Researcher: The target is a TIGR02293 family antitoxin from Sphingobacteriaceae, possibly a single domain of it: MGAKKGISTTGQFTNKDLSSGLSDSSVRAKQYDIANRGGSQQLSEAEVAYQNTRRANHLLNPYRATFKSPTVKLSRIRKGLDAQAITDLIEISGATQATVASILDLTEPTLRKHIKAGKELNTGLSEHILQLFQLFDKGMDSFGSLEEFKNWMAHESIALSARPIEVLDTITGINMVMDELIRIDYGITV

The starting design is a 65-residue minibinder: DAIAWLRIQLAKIGKKLRRQERQLDKMERDGNLNKDYQAALQRYGYFIARYEKLQRMFAEAKARQ

The predicted pose of the binder on its target:
């Protein structure tokens, strides 16, 4: 794998701001050693990532038919998602109720009211949540794990001139992030 | 299992990197060194780091096998 002209051969990785630095990795490795000596049944990093991604994929299974068919998606939006969809979104995103409410353009009390009532959600909210689920499905595939997709969403994207997580409060923003994932997977001319 | 899953991820990310390299090479040949090029460099840098992390995870998982 050859180095690009924009990357110094002297080992300076100025474009690695998207993840923690090498010095942080060294500290983390030392901390891992200590915890490993104290915990006899600690899962490896690989097993944790695998199980988390498996759990996220399982969480999305009830919605997957809507990702492949606009007709099925429209029908499910018009029916309205179960309030469980809000709980599922909180779980897959790992975000607080406050953050999820903000993304969905709800107050926190209103979000909690939906969860408690258990009624089917309105069409606007149902569409927004389904679009987010489809985004998470695509993002996990593009980055190989839920954790890596969430980490990417938390950092400034040159292509988007924003952190991806900052634009999820609109369908337009979700589509912008989806387009960036397509560019990641297939390049600009795909 | 986790090792089999990692093999799949390494293959997928490797393909992505090769595609991104070809795209960067084309943009450089064409002289297209604008914001689109900077975005492509950022993607490449991120997936290089991702690939290296996956390689370390795979080696560690194999060592525990």
């Amino acid at each position: 794998m050859g180095a690009k002209k924009g990357i110094s051969t002297t080992g300076q990785f100025t474009n690695k701001d998207l993840s923690s630095g090498l010095s942080d990795s060294s500290v983390r490795a030392k901390q891992y050693d200590i915890a490993n000596r104290g915990g006899s049944q600690q899962l490896s990093e690989a097993e944790v990532a695998y199980q988390n991604t498996r759990r996220a994929n399982h969480l999305l299974n009830p919605y997957r038919a809507t990702f492949k068919s606009p007709t099925v998606k429209l029908s499910r939006i018009r029916k309205g998602l179960d309030a469980q969809a809000i709980t599922d979104l909180i779980e897959i995103s790992g975000a607080t109720q406050a953050t999820v409410a903000s993304i969905l353009d709800l107050t926190e009390p209103t979000l909690r009211k939906h969860i408690k009532a258990g009624k089917e959600l309105n069409t606007g909210l149902s569409e927004h949540i389904l679009q987010l689920f489809q985004l998470f499905d695509k993002g996990m595939d593009s980055f190989g794990s839920l954790e890596e997709f969430k980490n990417w969403m938390a950092h400034e994207s040159i292509a988007l001139s924003a952190r991806p997580i900052e634009v999820l409060d609109t369908i337009t923003g979700i589509n912008m992030v989806m387009d960036e994932l397509i560019r990641i997977d297939y390049g600009i001319t795909v | 299992d986790a090792i089999a899953w990692l093999r799949i991820q390494l293959a997928k990310i490797g393909k992505k990197l090769r595609r991104q390299e070809r795209q960067l090479d084309k943009m450089e040949r064409d002289g297209n060194l604008n914001k689109d090029y900077q975005a492509a460099l950022q993607r490449y840098g991120y997936f290089i780091a991702r690939y290296e992390k996956l390689q370390r995870m795979f080696a560690e998982a194999k060592a525990r096998q």

How does it sit?

Modeller: All structures and outcomes here are computer predictions, not measurements. The binder lays two helices across the target. On the first, Trp5 rests against the target's Tyr50, while Lys12 and Lys16 pair with its Asp141 and Asp185. The second runs from the target's Ile158, past Phe143 and Ile184, to the acidic Glu148 and Glu45.

Researcher: The first candidate has W5R and Y46Q. Trp5 lies against the target's Ala49, Tyr50, Thr53 and Ser145. Tyr46 meets its Phe143 and Trp152 and hydrogen-bonds to Glu148 and Asn151.

Modeller: The modelled interaction gets weaker, so neither is kept. The binder shifts, Arg5 pairs with the target's Glu47 and still touches Tyr50, and Gln46 only grazes Trp152. A salt bridge probably cannot repay the loss of aromatic surface, though either mutation could be responsible.

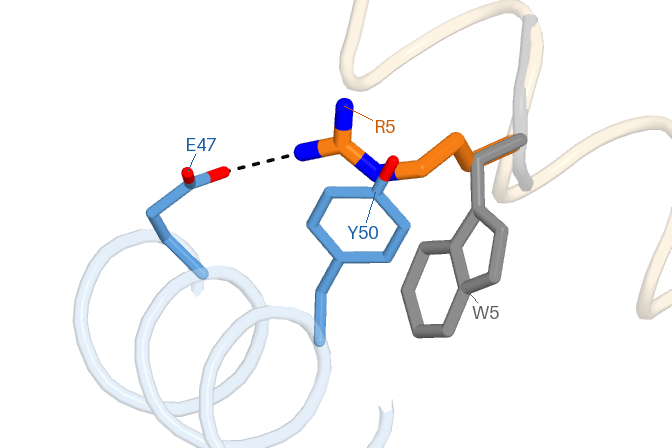
W5R near the target's Glu47 and Tyr50, with the old binder overlaid on the new pose, the old side chain gray, the new one orange and target residues blue. Only one of the repeated predictions is pictured each time, with dashes for its possible hydrogen bonds; the text goes by what most predictions agree on, which may be fewer bonds.

Researcher: What about R43Y with Y46W? Besides Tyr46, that replaces Arg43, which pairs with the target's Glu180 and lies against Ile184 and the like-charged Arg183.

Modeller: Predicted affinity holds steady, and we keep the starting design. Tyr43 hydrogen-bonds to the target's Glu180 and touches Trp152 and Ile184, while Trp46 covers much of the old tyrosine's patch. These may simply be even trades.

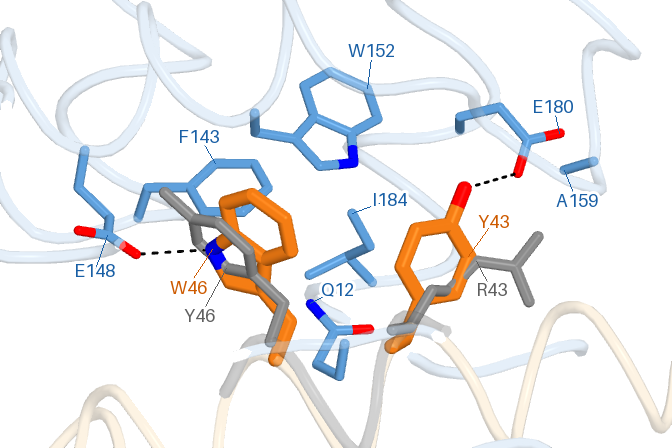
R43Y and Y46W with the target's Phe143, Trp152, Glu180 and Ile184.

Researcher: And Q38R with R43W? Gln38 touches the target's Ile158, and Arg43 is still beside its Glu180 and Arg183.

Modeller: The modelled interface improves, making this the current lead. Trp43 hydrogen-bonds to the target's Glu180 and spreads over Arg183, Ile184 and Ile188. Arg38 stays on Ile158, and in the shifted pose the binder's Asp36 pairs with the target's Arg183. Tyrosine also removed the charge repulsion, so the indole's broad reach may matter more, although Arg38 could contribute.

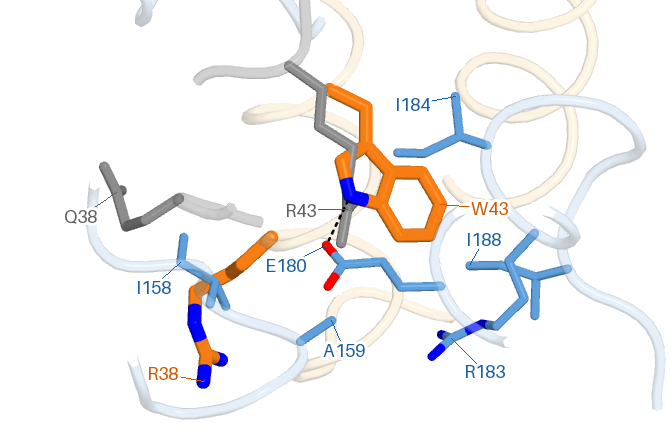
Q38R and R43W with the target's Ile158, Glu180, Arg183, Ile184 and Ile188.

Researcher: Next come E28L and Q42P. Glu28 has no lasting contact. The binder's Gln42 hydrogen-bonds to the target backbone at Glu156 and Ile158.

Modeller: Predicted affinity decreases sharply, and both are dropped. Leu28 finds no partner, Pro42 only brushes the target's Ile158, and the binder's Lys35 leaves that area as the pose moves. Proline is the likelier cause, since it cannot make those hydrogen bonds and tends to distort helices.

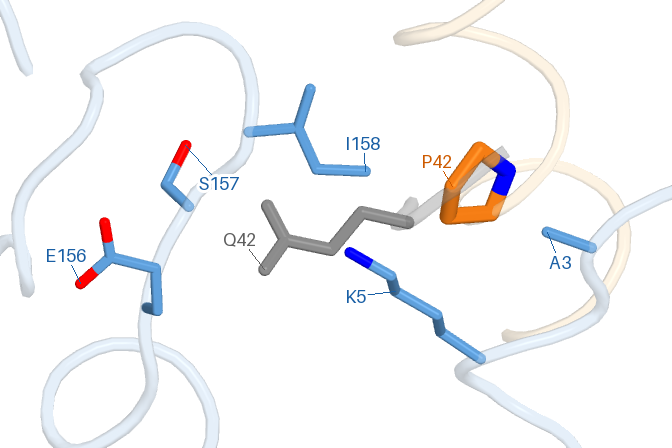
Q42P with the target's Glu156, Ser157 and Ile158.

Researcher: How do K16F and A40E fare? Lys16 bonds to the target's Ser142 backbone and pairs with Asp185. Ala40 hardly reaches its Ile188.

Modeller: They give a weaker modelled interaction, so the current lead stands. Phe16 touches the target's Asp185 without complementing its charge. Glu40 pairs with its Arg183, but the binder's Asp36 and Trp43 lose that residue. Plausibly, one salt bridge merely replaces another while the lysine's bonds go unreplaced.

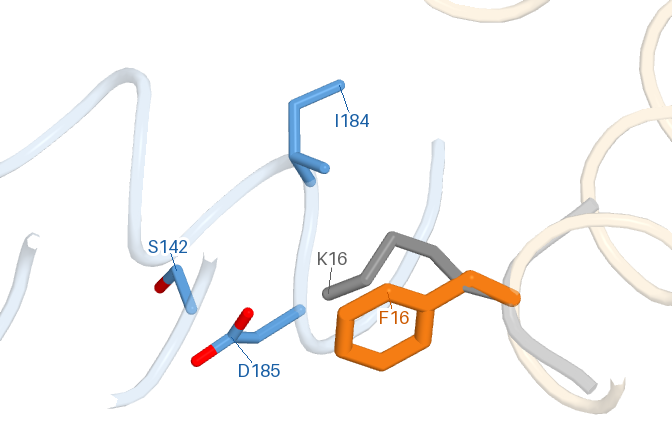
K16F with the target's Ser142, Ile184 and Asp185.

Researcher: Take D25E and R56Q. Asp25 makes no regular contact, and Arg56 pairs with the target's Glu45.

Modeller: There is no real change in predicted affinity, and neither is adopted. Neither new residue holds on to the target, and the binder's Lys53 parts from the target's Glu148. These salt bridges look dispensable, perhaps because water competes for them.

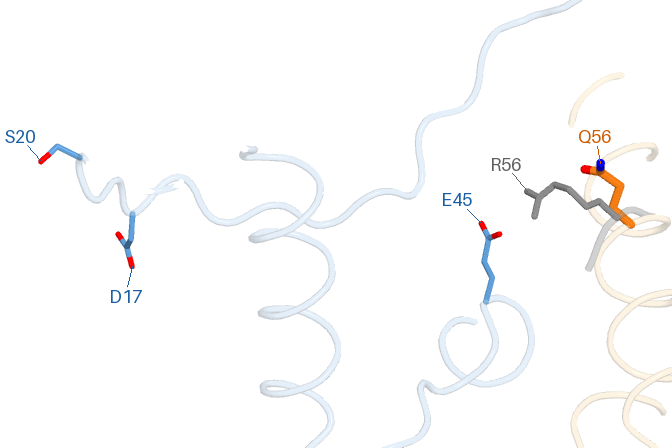
R56Q with the target's Glu45.

Researcher: What of E52Q and K53R? Glu52 has no stable partner, while Lys53 pairs with the target's Glu148.

Modeller: The modelled interface is about as good as before, so we pass on them. Gln52 stays unengaged, and Arg53 reaches both Glu45 and Glu148 on the target. Extra charge pairing here seems to add little.

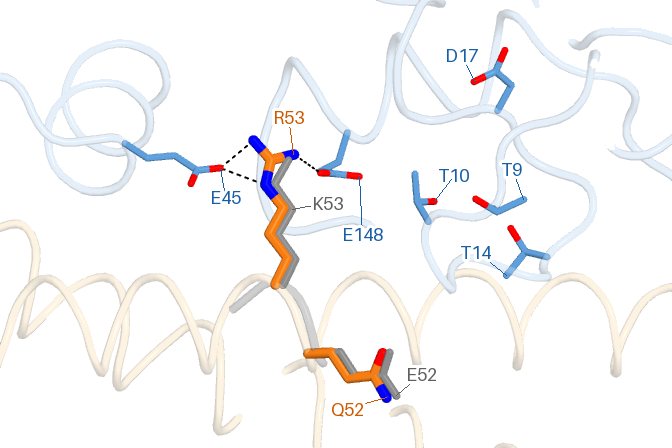
E52Q and K53R with the target's Glu45 and Glu148.

Researcher: Now R19M with Y46I. Arg19 hydrogen-bonds to the target's Asp185 backbone and touches Tyr186. In the current lead, Tyr46 rests on its Trp152.

Modeller: The modelled interaction gets stronger, and this becomes the current lead. Met19 lies along the target's Tyr186 and Gly187, while Ile46 only skims Phe143 and Trp152. The pose shifts, and the binder's Asp36 loses its salt bridge. Methionine may suit that aromatic edge, or the smaller isoleucine may let the helices settle, but their effects cannot be separated.

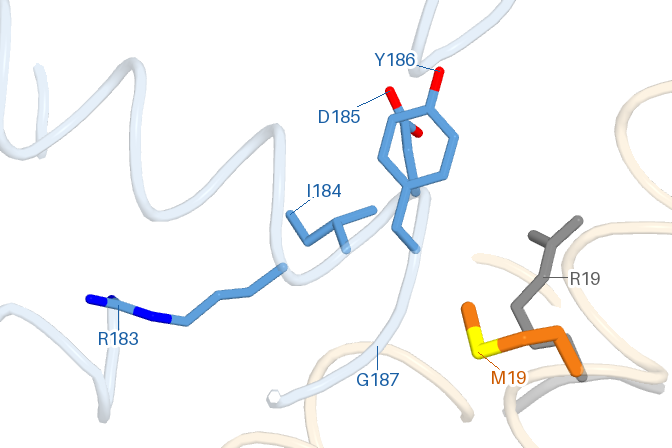
R19M with the target's Asp185, Tyr186 and Gly187.

Researcher: Suppose we add L6V and A39V. Leu6 touches the target's Ala46, and Ala39 its Ile158 and Ala159.

Modeller: Predicted affinity stays level, so they are set aside. Both valines keep those partners, and Val39 adds the target's Ile188. The binder's Lys35 and Arg38 lose contacts nearby, which may offset the gain.

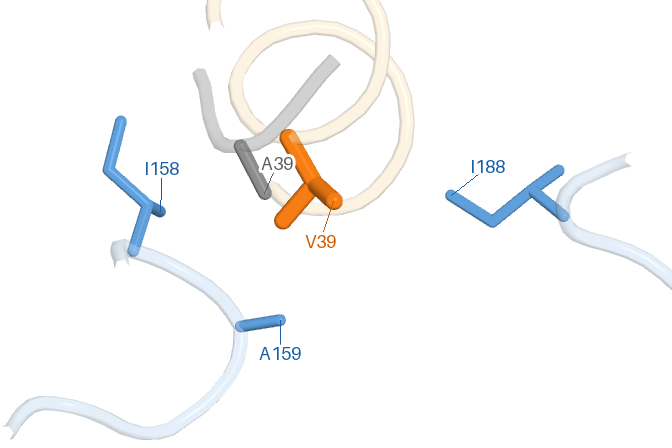
A39V with the target's Ile158, Ala159 and Ile188.

Researcher: And D1S with M57Q? Asp1 grazes the target's Tyr50, and Met57 lies against its Glu45 and Ala46.

Modeller: The modelled interaction is essentially unchanged, as is the current lead. The backbone of Ser1 hydrogen-bonds to the target's Tyr50, and Gln57 retains only Ala46. This end of the interface appears to tolerate small rearrangements.

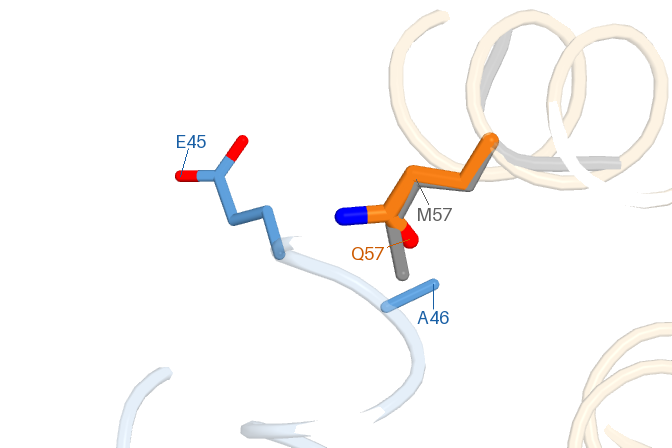
M57Q with the target's Glu45 and Ala46, the old binder overlaid on the new pose.

Researcher: Consider A2W and M27W. Ala2 sits against the target's Ala46 and Tyr50, and Met27 against its Ile188.

Modeller: The modelled interface deteriorates, and we discard both. Trp2 adds a hydrogen bond to the target's Glu47, and Trp27 stays on Ile188. However, the binder moves, with its Trp5 leaving the target's Thr53 and its Phe47 leaving Ser142. Bulky rings at both ends may disturb the seating.

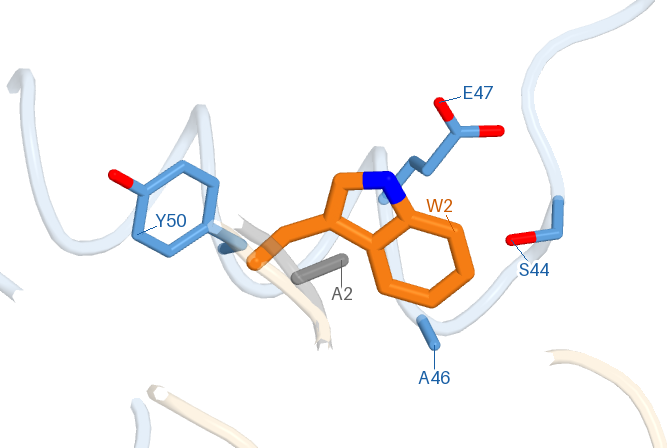
A2W with the target's Ala46, Glu47 and Tyr50, the old binder overlaid on the new pose.

Researcher: What about A2L, at that same spot, with L41A? Leu41 has no consistent contact.

Modeller: Predicted affinity is much the same, so neither goes forward. Leu2 touches the target's Ala46, Glu47 and Tyr50, and Ala41 remains free. Trp5 leaves the target's Thr53 here too, so that loss alone would not explain the tryptophan result.

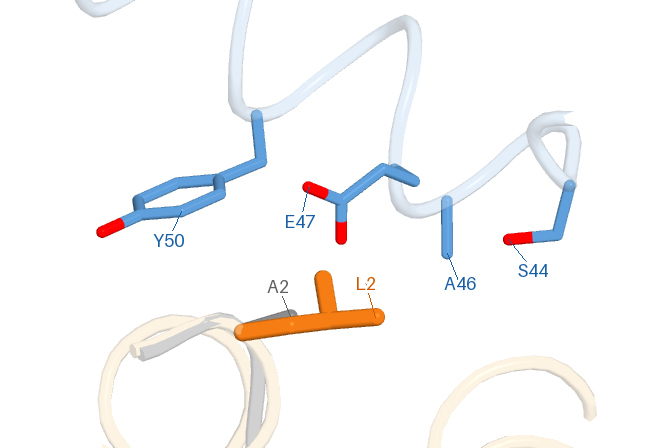
A2L with the target's Ala46, Glu47 and Tyr50, the old binder overlaid on the new pose.

Researcher: Then D1Y and R50K? Asp1 is at the fringe of the target's Tyr50. The binder's Arg50 bonds to the target's Phe143 backbone and pairs with Glu148.

Modeller: Here predicted affinity decreases, and the current lead remains. Tyr1 gains nothing. Lys50 keeps the backbone bond but not the salt bridge, and in the shifted pose the binder's Ala2 and Arg64 lose contacts. Which mutation is responsible is unclear.

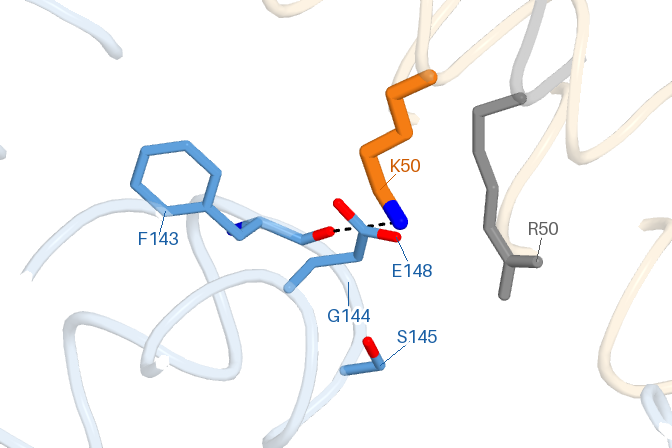
R50K with the target's Phe143 and Glu148.

Researcher: How about E28Q with R50L? Glu28 is unengaged, and Arg50 has those same bonds.

Modeller: The modelled interface neither improves nor deteriorates, so we keep the current lead. Gln28 stays free, and Leu50 lies against the target's Phe143 and Glu148 without polar bonds. Losing the salt bridge therefore seems insufficient to explain the lysine result.

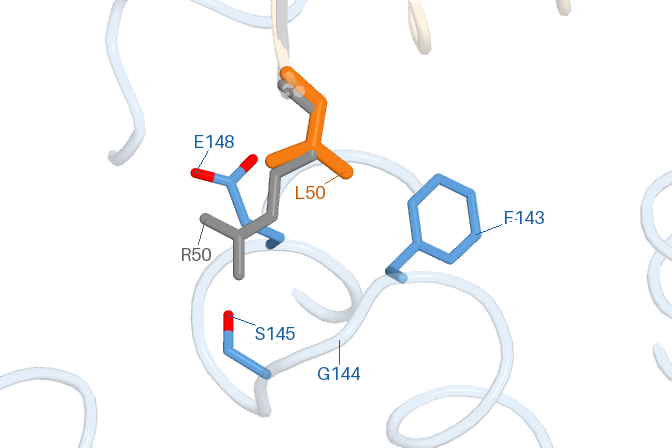
R50L with the target's Phe143 and Glu148.

Researcher: Next are Q9K and R64K. Gln9 touches the target's Gly144. Arg64 meets its Ser44 and bonds to its Gln42 backbone.

Modeller: They leave predicted affinity about where it is and are not retained. Lys9 still touches the target's Gly144, while Lys64 scarcely reaches Ser44. The terminal hydrogen bond probably contributes little.

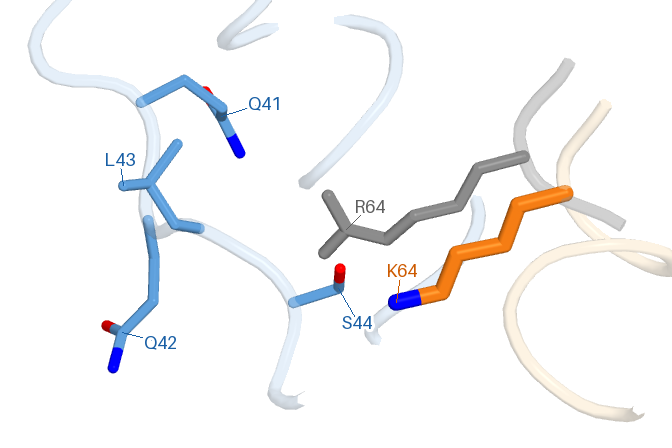
R64K with the target's Gln42 and Ser44.

Researcher: And I13F with A49I? Ile13 just reaches the target's Ser142 and Phe143, and Ala49 has no settled contact.

Modeller: The modelled interaction is comparable, so the current lead carries on. Phe13 covers the target's Ser142, Phe143 and Gly144, while Ile49 finds no partner. The contacts do not explain why the added coverage brings no gain.

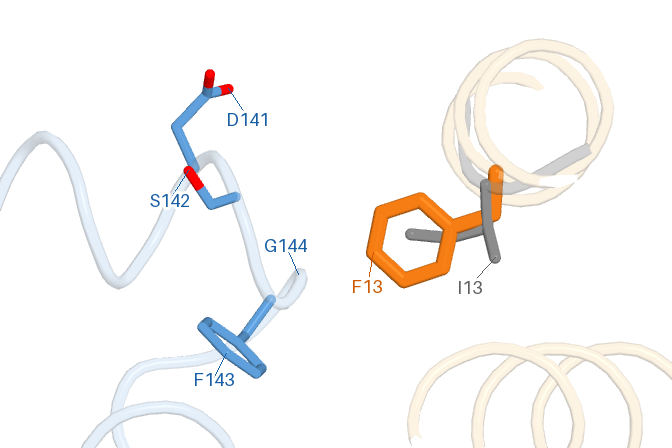
I13F with the target's Ser142, Phe143 and Gly144.

Researcher: What do Q9S and R50N do? Gln9 is on the target's Gly144, and Arg50 on its Phe143 and Glu148.

Modeller: Predicted affinity hardly moves, and neither is taken up. Ser9 nearly loses the target's Gly144, and Asn50 keeps the Phe143 backbone bond without a salt bridge. Again, binder position 50 seems not to need a charge.

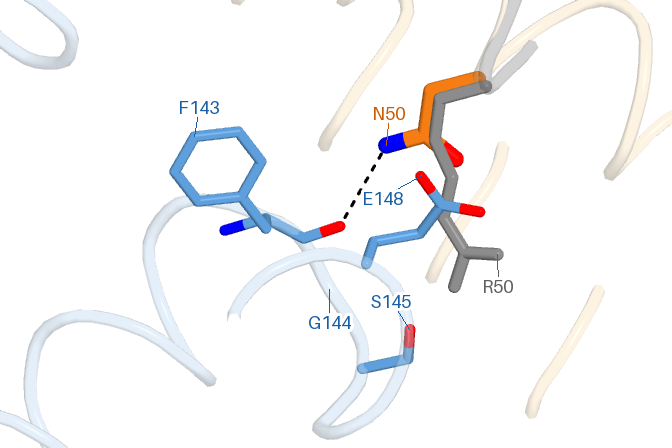
R50N with the target's Phe143 and Glu148.

Researcher: What about K16I and F47Y? Lys16 bonds to the target's Ser142 and Asp185. Phe47 nestles against its Ser142, Phe143 and Ile184.

Modeller: The modelled interaction gets much weaker, and both are rejected. Ile16 hardly touches the target. Tyr47 bonds to the target's Ser142 backbone but leaves Phe143, and the binder's Met19 and Gln23 lose contacts around the target's Gly187 and Ile188. Losing the lysine probably hurts, and the hydroxyl may fit this nonpolar patch poorly, but neither mutation appears alone.

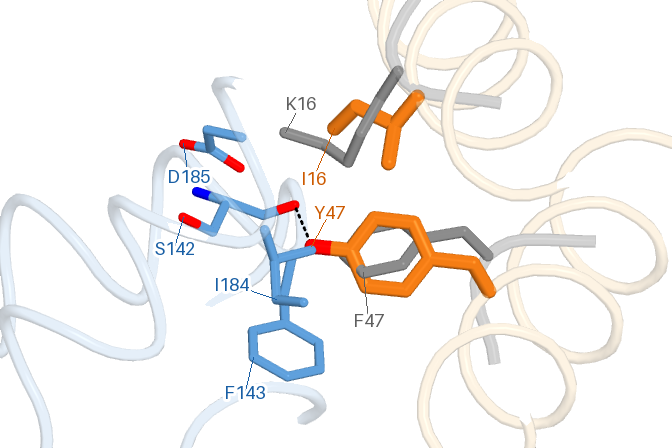
K16I and F47Y with the target's Ser142, Phe143, Ile184 and Asp185.

Researcher: Which design comes out best overall?

Modeller: The one carrying R19M, Q38R, R43W and Y46I. Its predicted affinity is higher than the starting design's, and its interface is modelled with confidence: DAIAWLRIQLAKIGKKLRMQERQLDKMERDGNLNKDYRAALQWYGIFIARYEKLQRMFAEAKARQ

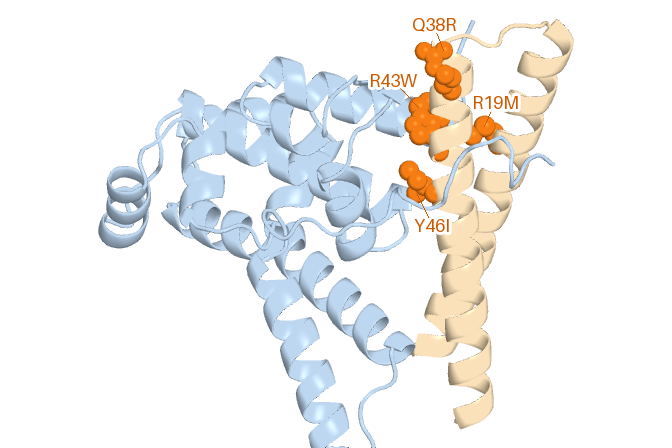
The final complex, with the target pale blue, the binder pale orange and side chains that differ from the start as orange spheres.

Researcher: So what does this target want from a binder?

Modeller: The predictions favor nonpolar coverage of its Phe143 and its stretch from Ile184 to Ile188. On the binder, that means tryptophan at 43, which also hydrogen-bonds to the target's Glu180, with phenylalanine at 47 and methionine at 19. Isoleucine at 46 and arginine at 38 accompany the gains, though mutations come in pairs, so individual credit is uncertain.

They also favor keeping Trp5 against the target's Tyr50, Lys16 beside its Asp185, and the binder's Gln42 bonded to the target backbone around Ile158. Binder positions 9, 50, 53, 56, 57 and 64 accept some substitutions, and extra salt bridges bring no evident benefit. The predictions argue against proline at 42, nonpolar residues at 16, tyrosine at 47 alongside the loss of Lys16, and tryptophans at both 2 and 27.